The binder covers a surface of a DUF4426 domain-containing protein that is built mostly from strands, with a short helical stretch and loops at its edges. Aromatic and aliphatic side chains sit among polar ones, offering both packing and hydrogen bonds.

The target's sequence: MVAGFLTTAARAEQMVRYGDYQIHYIAFPSTFLQPEVAKALNIRRSKGIGVINVSVRKERPDGTTEPVSALVKGTATNQVEQQRVLDFQRVEERGGAYSLAQFLFTEGDPLRMDLEVWAEPGGRPFTVTFSTSLYPE

The starting design, an 89-residue minibinder: MEISLEEFIFMMKQFAIIQDIKGSKEFLKKLDEELKDPMFMDFIEEMYKGYNNGDFSYVESFFSDIKNPDLKALLKTFFAYLKNLRKSQ

Co-folded model of the target and the binder:
């Protein structure tokens, strides 16, 4: 079978490494947030609104990791090349640091996410590209 | 499509952080405690297998064993997220 499978293992890996840094990402429909959580994060719960979460961690020599408060920028591009900027908010909570953005989606339609992640002030950004398709229920 | 069990558990924890309003639910602490329980670990492994092979039939029965209502709601929502991910394949 010639490459009939999407490279889903790589795109579904939910993580990419750059040196000692791990960049973890997940995307899901906003309806999967509990209502009180969505309200606290100022996210509209809607069948057409998705949430992307980016969490950066730095590996230590002993194999443990620590959270990194990173700057994240990016875009979501649909199959007709319509591109929208992702407006990430940085959140620092007990036990972690992450960046969240809302985006519009149509059920089942793939969106290409192109992210730039600054783990260090003044450094070169890491790039993360993946495709996601969401189903609101 | 195939991720390691360690990456799967981290994905579950990442999902939990978002749902833990200002740490008030202490989901990460609760999950770390539960992951020490072999029965709970069996549950996580069944979700992991289902994520990989599409057979979630044994997962449903484990929810009745989860007594904490906030954790149960979290894990049911995570389960819905996993099924959503498989639809995208």
């Amino acid at each position: 079978m010639v490459a009939g499978f999407l490279t889903t293992a790589a795109r579904a890996e939910q993580m990419v490494r750059y040196g000692d840094y791990q960049i973890h990402y997940i995307a899901f429909p906003s309806t999967f947030l509990q209502p009180e959580v969505a309200k606290a994060l100022n996210i509209r719960r809607s069948k057409g609104i998705g949430v992307i979460n980016v969490s950066v961690r730095k590996e230590r020599p002993d194999g443990t990791t620590e959270p990194v408060s990173a700057l994240v920028k990016g875009t979501a591009t649909n199959q007709v090349e319509q591109q929208r900027v992702l407006d990430f908010q940085r959140v620092e909570e007990r036990g972690g640091a992450y960046s969240l953005a809302q985006f519009l989606f149509t059920e089942g339609d793939p969106l290409r996410m192109d992210l730039e992640v600054w783990a260090e002030p003044g450094g070169r950004p890491f790039t993360v590209t993946f495709s996601t398709s969401l189903y609101p229920e | 499509m195939e991720i390691s069990l360690e990456e799967f558990i981290f994905m579950m924890k990442q999902f939990a952080i978002i749902q833990d309003i200002k740490g008030s639910k202490e989901f990460l602490k609760k999950l770390d405690e539960e992951l020490k329980d072999p029965m709970f670990m069996d549950f996580i492994e069944e979700m992991y297998k289902g994520y990989n092979n599409g057979d979630f039939s044994y997962v449903e029965s484990f929810f009745s064993d989860i007594k904490n209502p906030d954790l149960k709601a979290l894990l049911k929502t995570f389960f819905a997220y996993l099924k959503n991910l498989r639809k995208s394949q």

All structures and outcomes here are computed, and no experiment backs them. Each round is compared with the incumbent, the best design so far, and its substitutions carry forward only if it takes that place.

## Round 1: M11L and K25V

I'd call M11L with K25V a heavy loser for predicted binding. The binder's M11, in helix 1, lay against target Q14 and I26, while its loop residue K25 formed a salt bridge with target E36. Valine cannot keep that charge pairing, but the variant has no reliable placement, so neither substitution can be singled out.

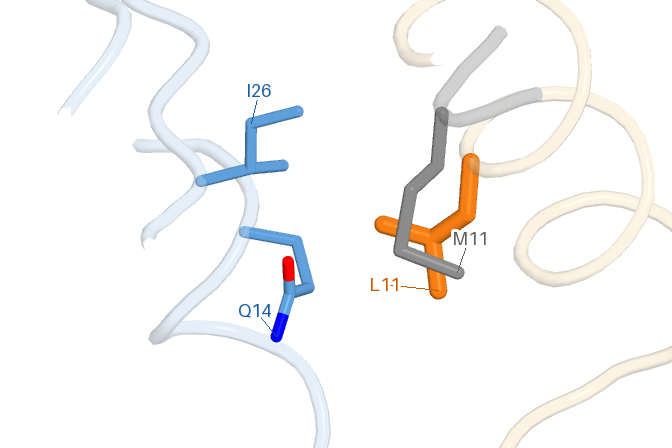
M11L beside target Q14 and I26, with the old side chain gray, the new one orange and the target's residues blue. Each close-up shows one of several predicted models, with close polar atoms joined by dashes; the text follows the consensus of the predictions, so the two can differ.

## Round 2: T77H and S88L

For T77H with S88L, both in helix 5, the model expects binding to fall. Threonine rested on target F32; histidine instead hydrogen-bonds to that residue's backbone and touches target Q34. Leucine, like serine, meets target S133. These contacts don't explain the decline.

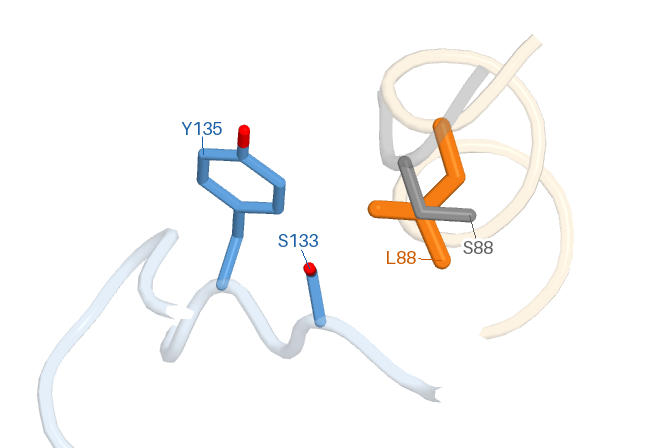
S88L with target S133 and Y135.

## Round 3: Q14M and Y81H

Predicted affinity following Q14M and Y81H turns out far lower. The binder's Q14 hydrogen-bonded to the backbone of target H24, and its Y81 lay on target F28 and F32. Losing a polar anchor and shrinking an aromatic ring could both matter, but no dependable pose emerges.

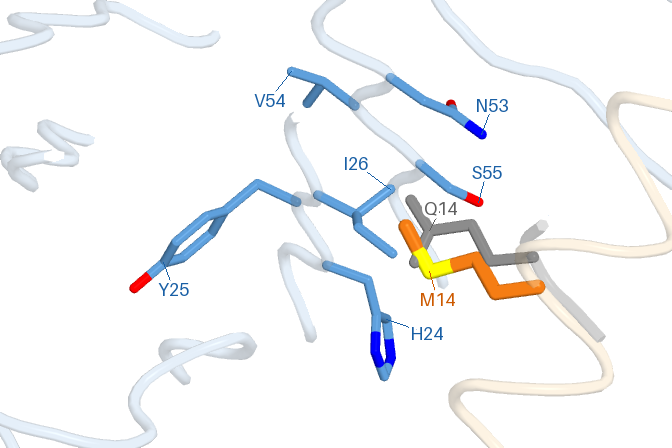
Q14M with target H24, I26, N53 and S55.

## Round 4: E7Q and S88D

Under E7Q and S88D, the modelled interface stays about as strong. Binder position 7 only grazes target M15 either way. The aspartate adds hydrogen bonds to target S133, yet these bring no evident net benefit. The starting design remains the incumbent.

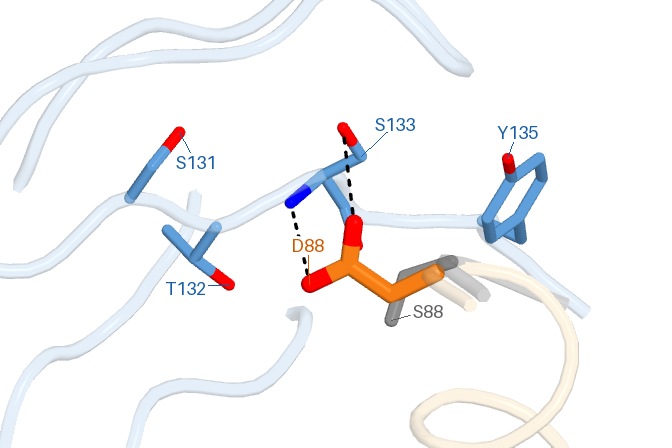
S88D with target T132, S133 and Y135.

## Round 5: E7K and G23S

I'd call E7K with G23S neutral for predicted binding. The lysine reaches target E13 and Q14 and hydrogen-bonds to target H24, while the new loop serine stays peripheral. Small losses elsewhere, including binder N84's contact with target F32, may offset the gains.

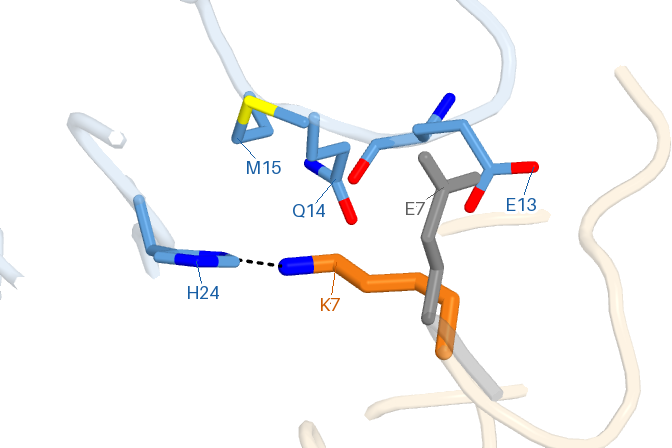
E7K with target E13, Q14, M15 and H24.

## Round 6: I21Y and A80K

For I21Y with A80K, the model expects binding to rise. In the loop after helix 1, isoleucine touched target E36 and V37; the larger tyrosine spans target A40, L41, V91 and E93, a mostly nonpolar patch suited to a ring. In helix 5, lysine lies against target F32, which alanine hardly reached. Either may contribute, and both enter the incumbent.

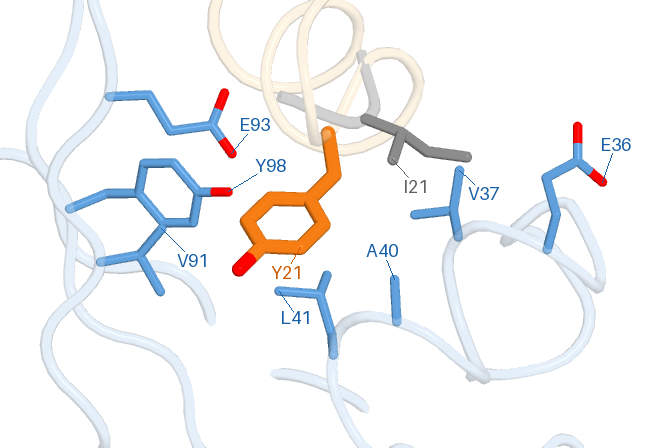
I21Y with target A40, L41, V91 and E93.

## Round 7: M11R and K87F

Predicted affinity following M11R and K87F turns out much lower. Arginine puts a charge where methionine covered the target's nonpolar I26, and phenylalanine replaces a lysine lying on target Y135. No convincing pose results. Both setbacks involving binder M11 suggest that it matters, though each includes another substitution.

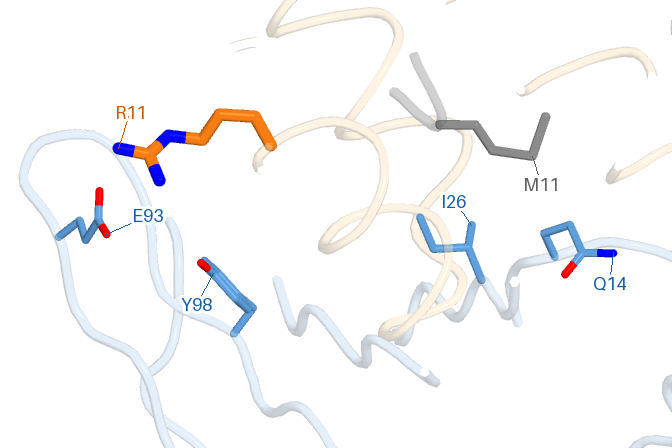
M11R, laid onto the earlier design's pose, with target Q14 and I26.

## Round 8: F15L and K22G

Under F15L and K22G, the modelled interface becomes stronger. In helix 1, leucine keeps phenylalanine's contact with target F28 and adds target I26. Glycine preserves the loop's backbone hydrogen bond to target E93, which needs no side chain. A better fit or a freer loop could be responsible, even as binder Y81 leaves target F28 and F32. Both substitutions carry forward.

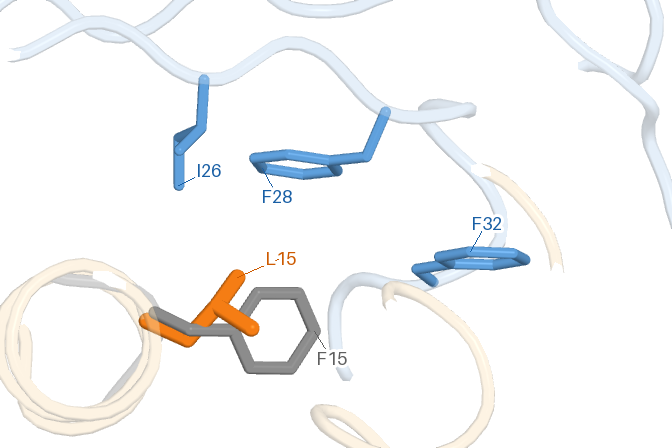
F15L with target I26, F28 and F32.

## Round 9: Q14L and S88Y

I'd call Q14L with S88Y a big loser for predicted binding. The binder's Q14 now hydrogen-bonds to target S55, which leucine's side chain cannot do. Tyrosine at 88 trades target S133 for Y135, and binder Y21 loses target V91 and E93. The missing amide is a plausible cause, though not an isolated one.

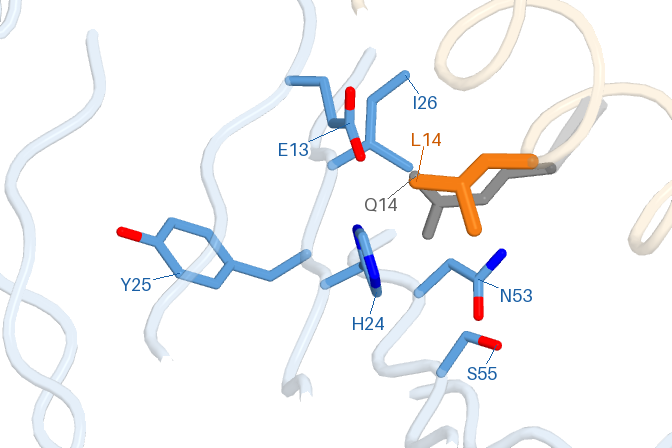
Q14L with target H24, I26, N53 and S55.

## Round 10: N84A

For N84A, the model expects binding to fall sharply. This helix 5 asparagine touched target P29, F32, L134 and Y135 and hydrogen-bonded to the Y135 backbone. Alanine keeps only the F32 contact. As the sole substitution, it shows that the asparagine matters, probably for both its reach and its amide.

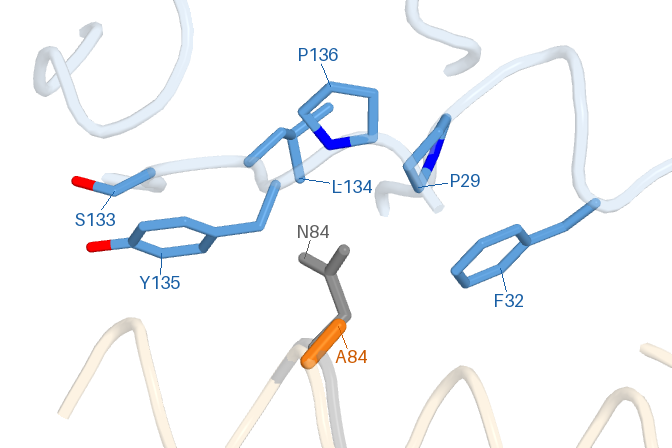
N84A with target P29, F32, L134 and Y135.

## Round 11: F10N and Q14N

Predicted affinity following F10N and Q14N turns out far lower. The binder's F10 lay across target H24 and R57, whereas asparagine scarcely reaches the surface. At binder position 14, the shorter amide still touches target I26 but loses S55, suggesting that length matters as well as polarity.

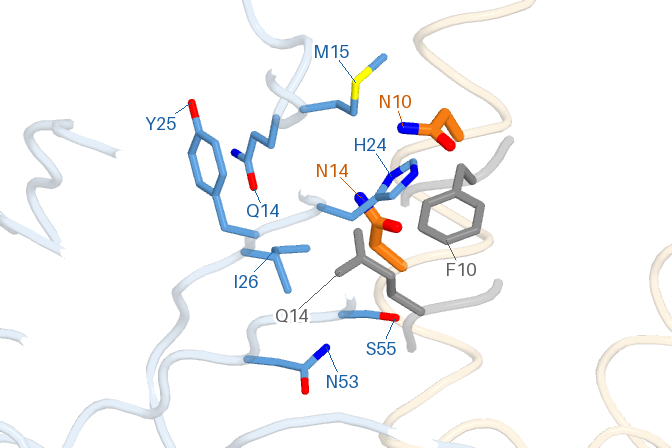
Q14N and F10N with target M15, H24, I26 and S55.

## Round 12: I17L

Under I17L, the modelled interface becomes stronger. This helix 1 position keeps target Y98 and adds target G96, while binder I18 gains target L100. Leucine branches farther from the backbone than isoleucine, which probably suits the flat surface at the glycine. It joins the incumbent.

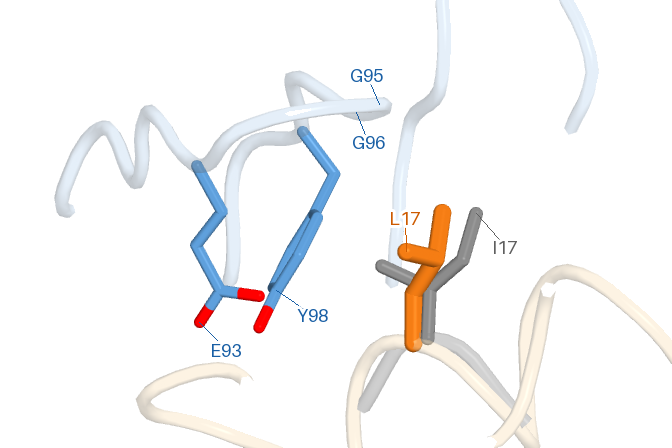
I17L with target G95, G96 and Y98.

## Round 13: E7F and Y21N

I'd call E7F with Y21N a major loser for predicted binding. Phenylalanine at 7 only skims the target. Asparagine at 21 gives up tyrosine's broad contact and just brushes target L41 and E93, while binder M11 loses target Q14 and I26. Removing the tyrosine ring seems the likelier cause.

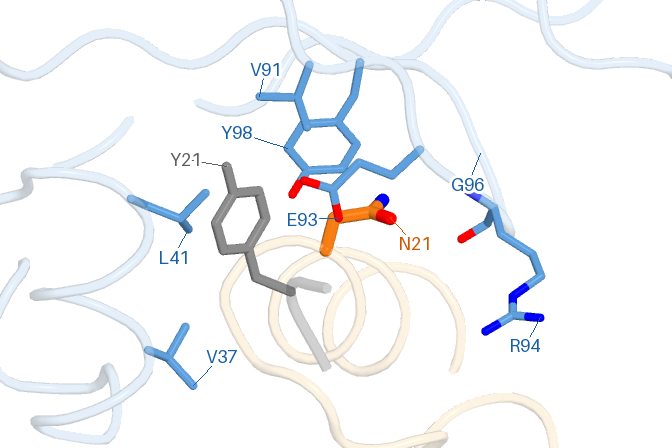
Y21N with target L41, V91 and E93.

## Round 14: E7D and Y81L

For E7D with Y81L, the model expects binding to rise. Aspartate settles against target H24, where glutamate had only grazed M15. Leucine at 81 gives up tyrosine's hydrogen bond to target Q14 but covers target I26 and F28, a nonpolar pair that binder L15 now leaves. The binder's K25 also forms its salt bridge to target E36. Credit can't be divided, and both substitutions carry forward.

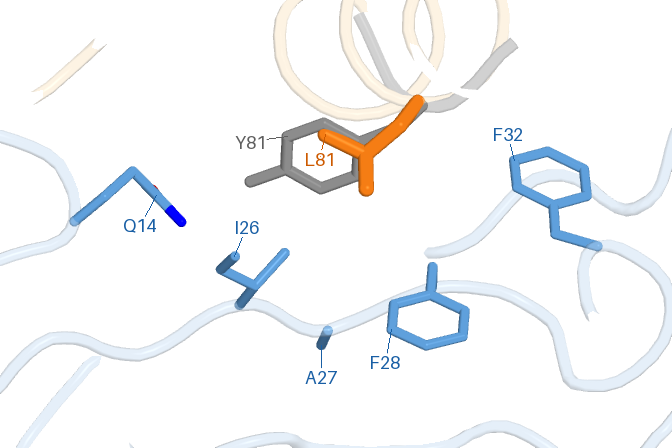
Y81L with target Q14, I26 and F28.

## Round 15: E33K and S88A

Predicted affinity following E33K and S88A turns out essentially unchanged. Binder position 33, in helix 2, makes no lasting target contact with either charge, and alanine touches target S133 as serine did. The incumbent stays.

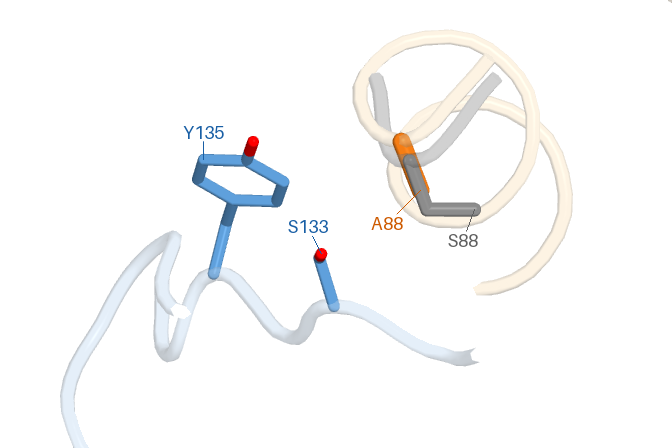
S88A with target S133 and Y135.

## Round 16: F10N and L17M

Under F10N and L17M, the modelled interface becomes much weaker. The binder shifts to a different pose: position 10 loses target H24, S55 and R57, and position 17 moves from target G95, G96 and Y98 to F28 and F32. F10N has now featured in two large drops, implicating the lost ring without isolating it.

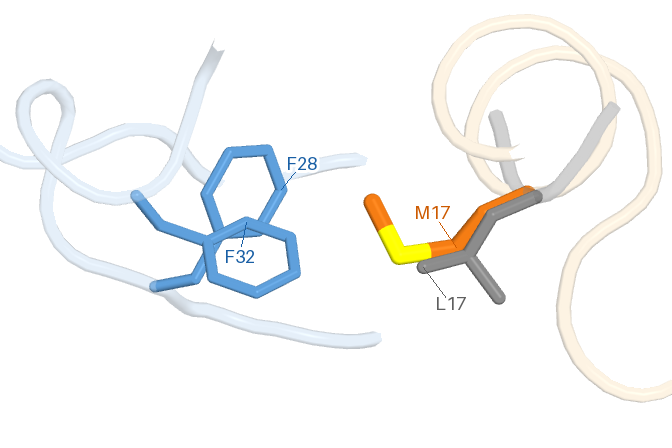
L17M with target F28 and F32, the old binder laid onto the new pose.

## Round 17: S88A

I'd call S88A alone neutral for predicted binding. The contact with target S133 persists, so the serine hydroxyl appears dispensable. The incumbent keeps its serine.

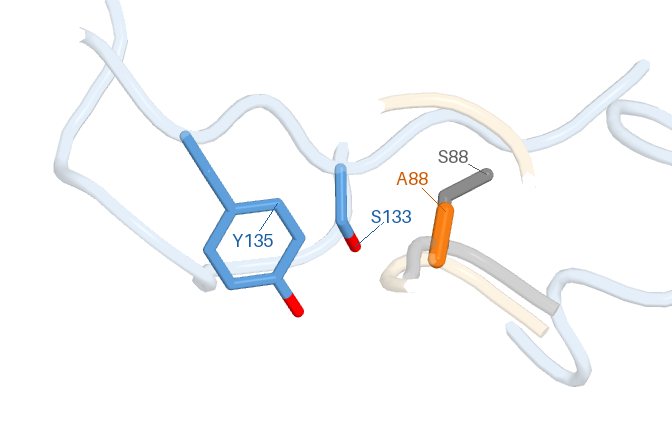
S88A on its own, with target S133 and Y135.

## The resulting design

The best design comes from round 14 and carries E7D, F15L, I17L, I21Y, K22G, A80K and Y81L. It is predicted to bind far better than the start, with a confidently modelled interface.

Its sequence: MEISLEDFIFMMKQLALIQDYGGSKEFLKKLDEELKDPMFMDFIEEMYKGYNNGDFSYVESFFSDIKNPDLKALLKTFFKLLKNLRKSQ

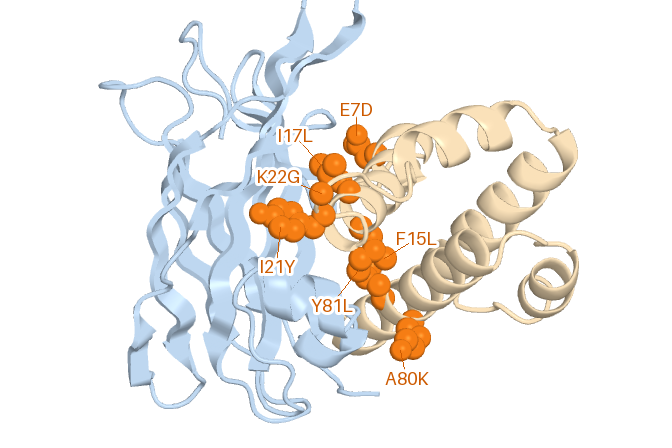
The whole final complex, with the target pale blue, the binder pale orange and side chains that differ from the start as orange spheres.

## What this target wants

The predictions favor nonpolar coverage of the target's strands: binder F10 over target H24 and R57, M11 and L81 on target I26, and L17 and I18 around target Y98. A large ring at binder position 21 suits target A40, L41 and V91. Leucine at 15, glycine at 22, aspartate at 7 and lysine at 80 belong to the favored design, though each arrived in a pair.

They also favor two amides on the binder, Q14 reaching target S55 and N84 bonding to the backbone of target Y135. The single substitutions give the clearest evidence: keep asparagine at 84 and prefer leucine to isoleucine at 17.

Avoid shrinking binder positions 10, 21 and 84, and be wary of replacing M11 or Q14. Position 88 tolerates alanine or aspartate, while bulkier residues there appear only in weaker predictions. Extra hydrogen bonds at the rim do not by themselves promise a gain in predicted binding.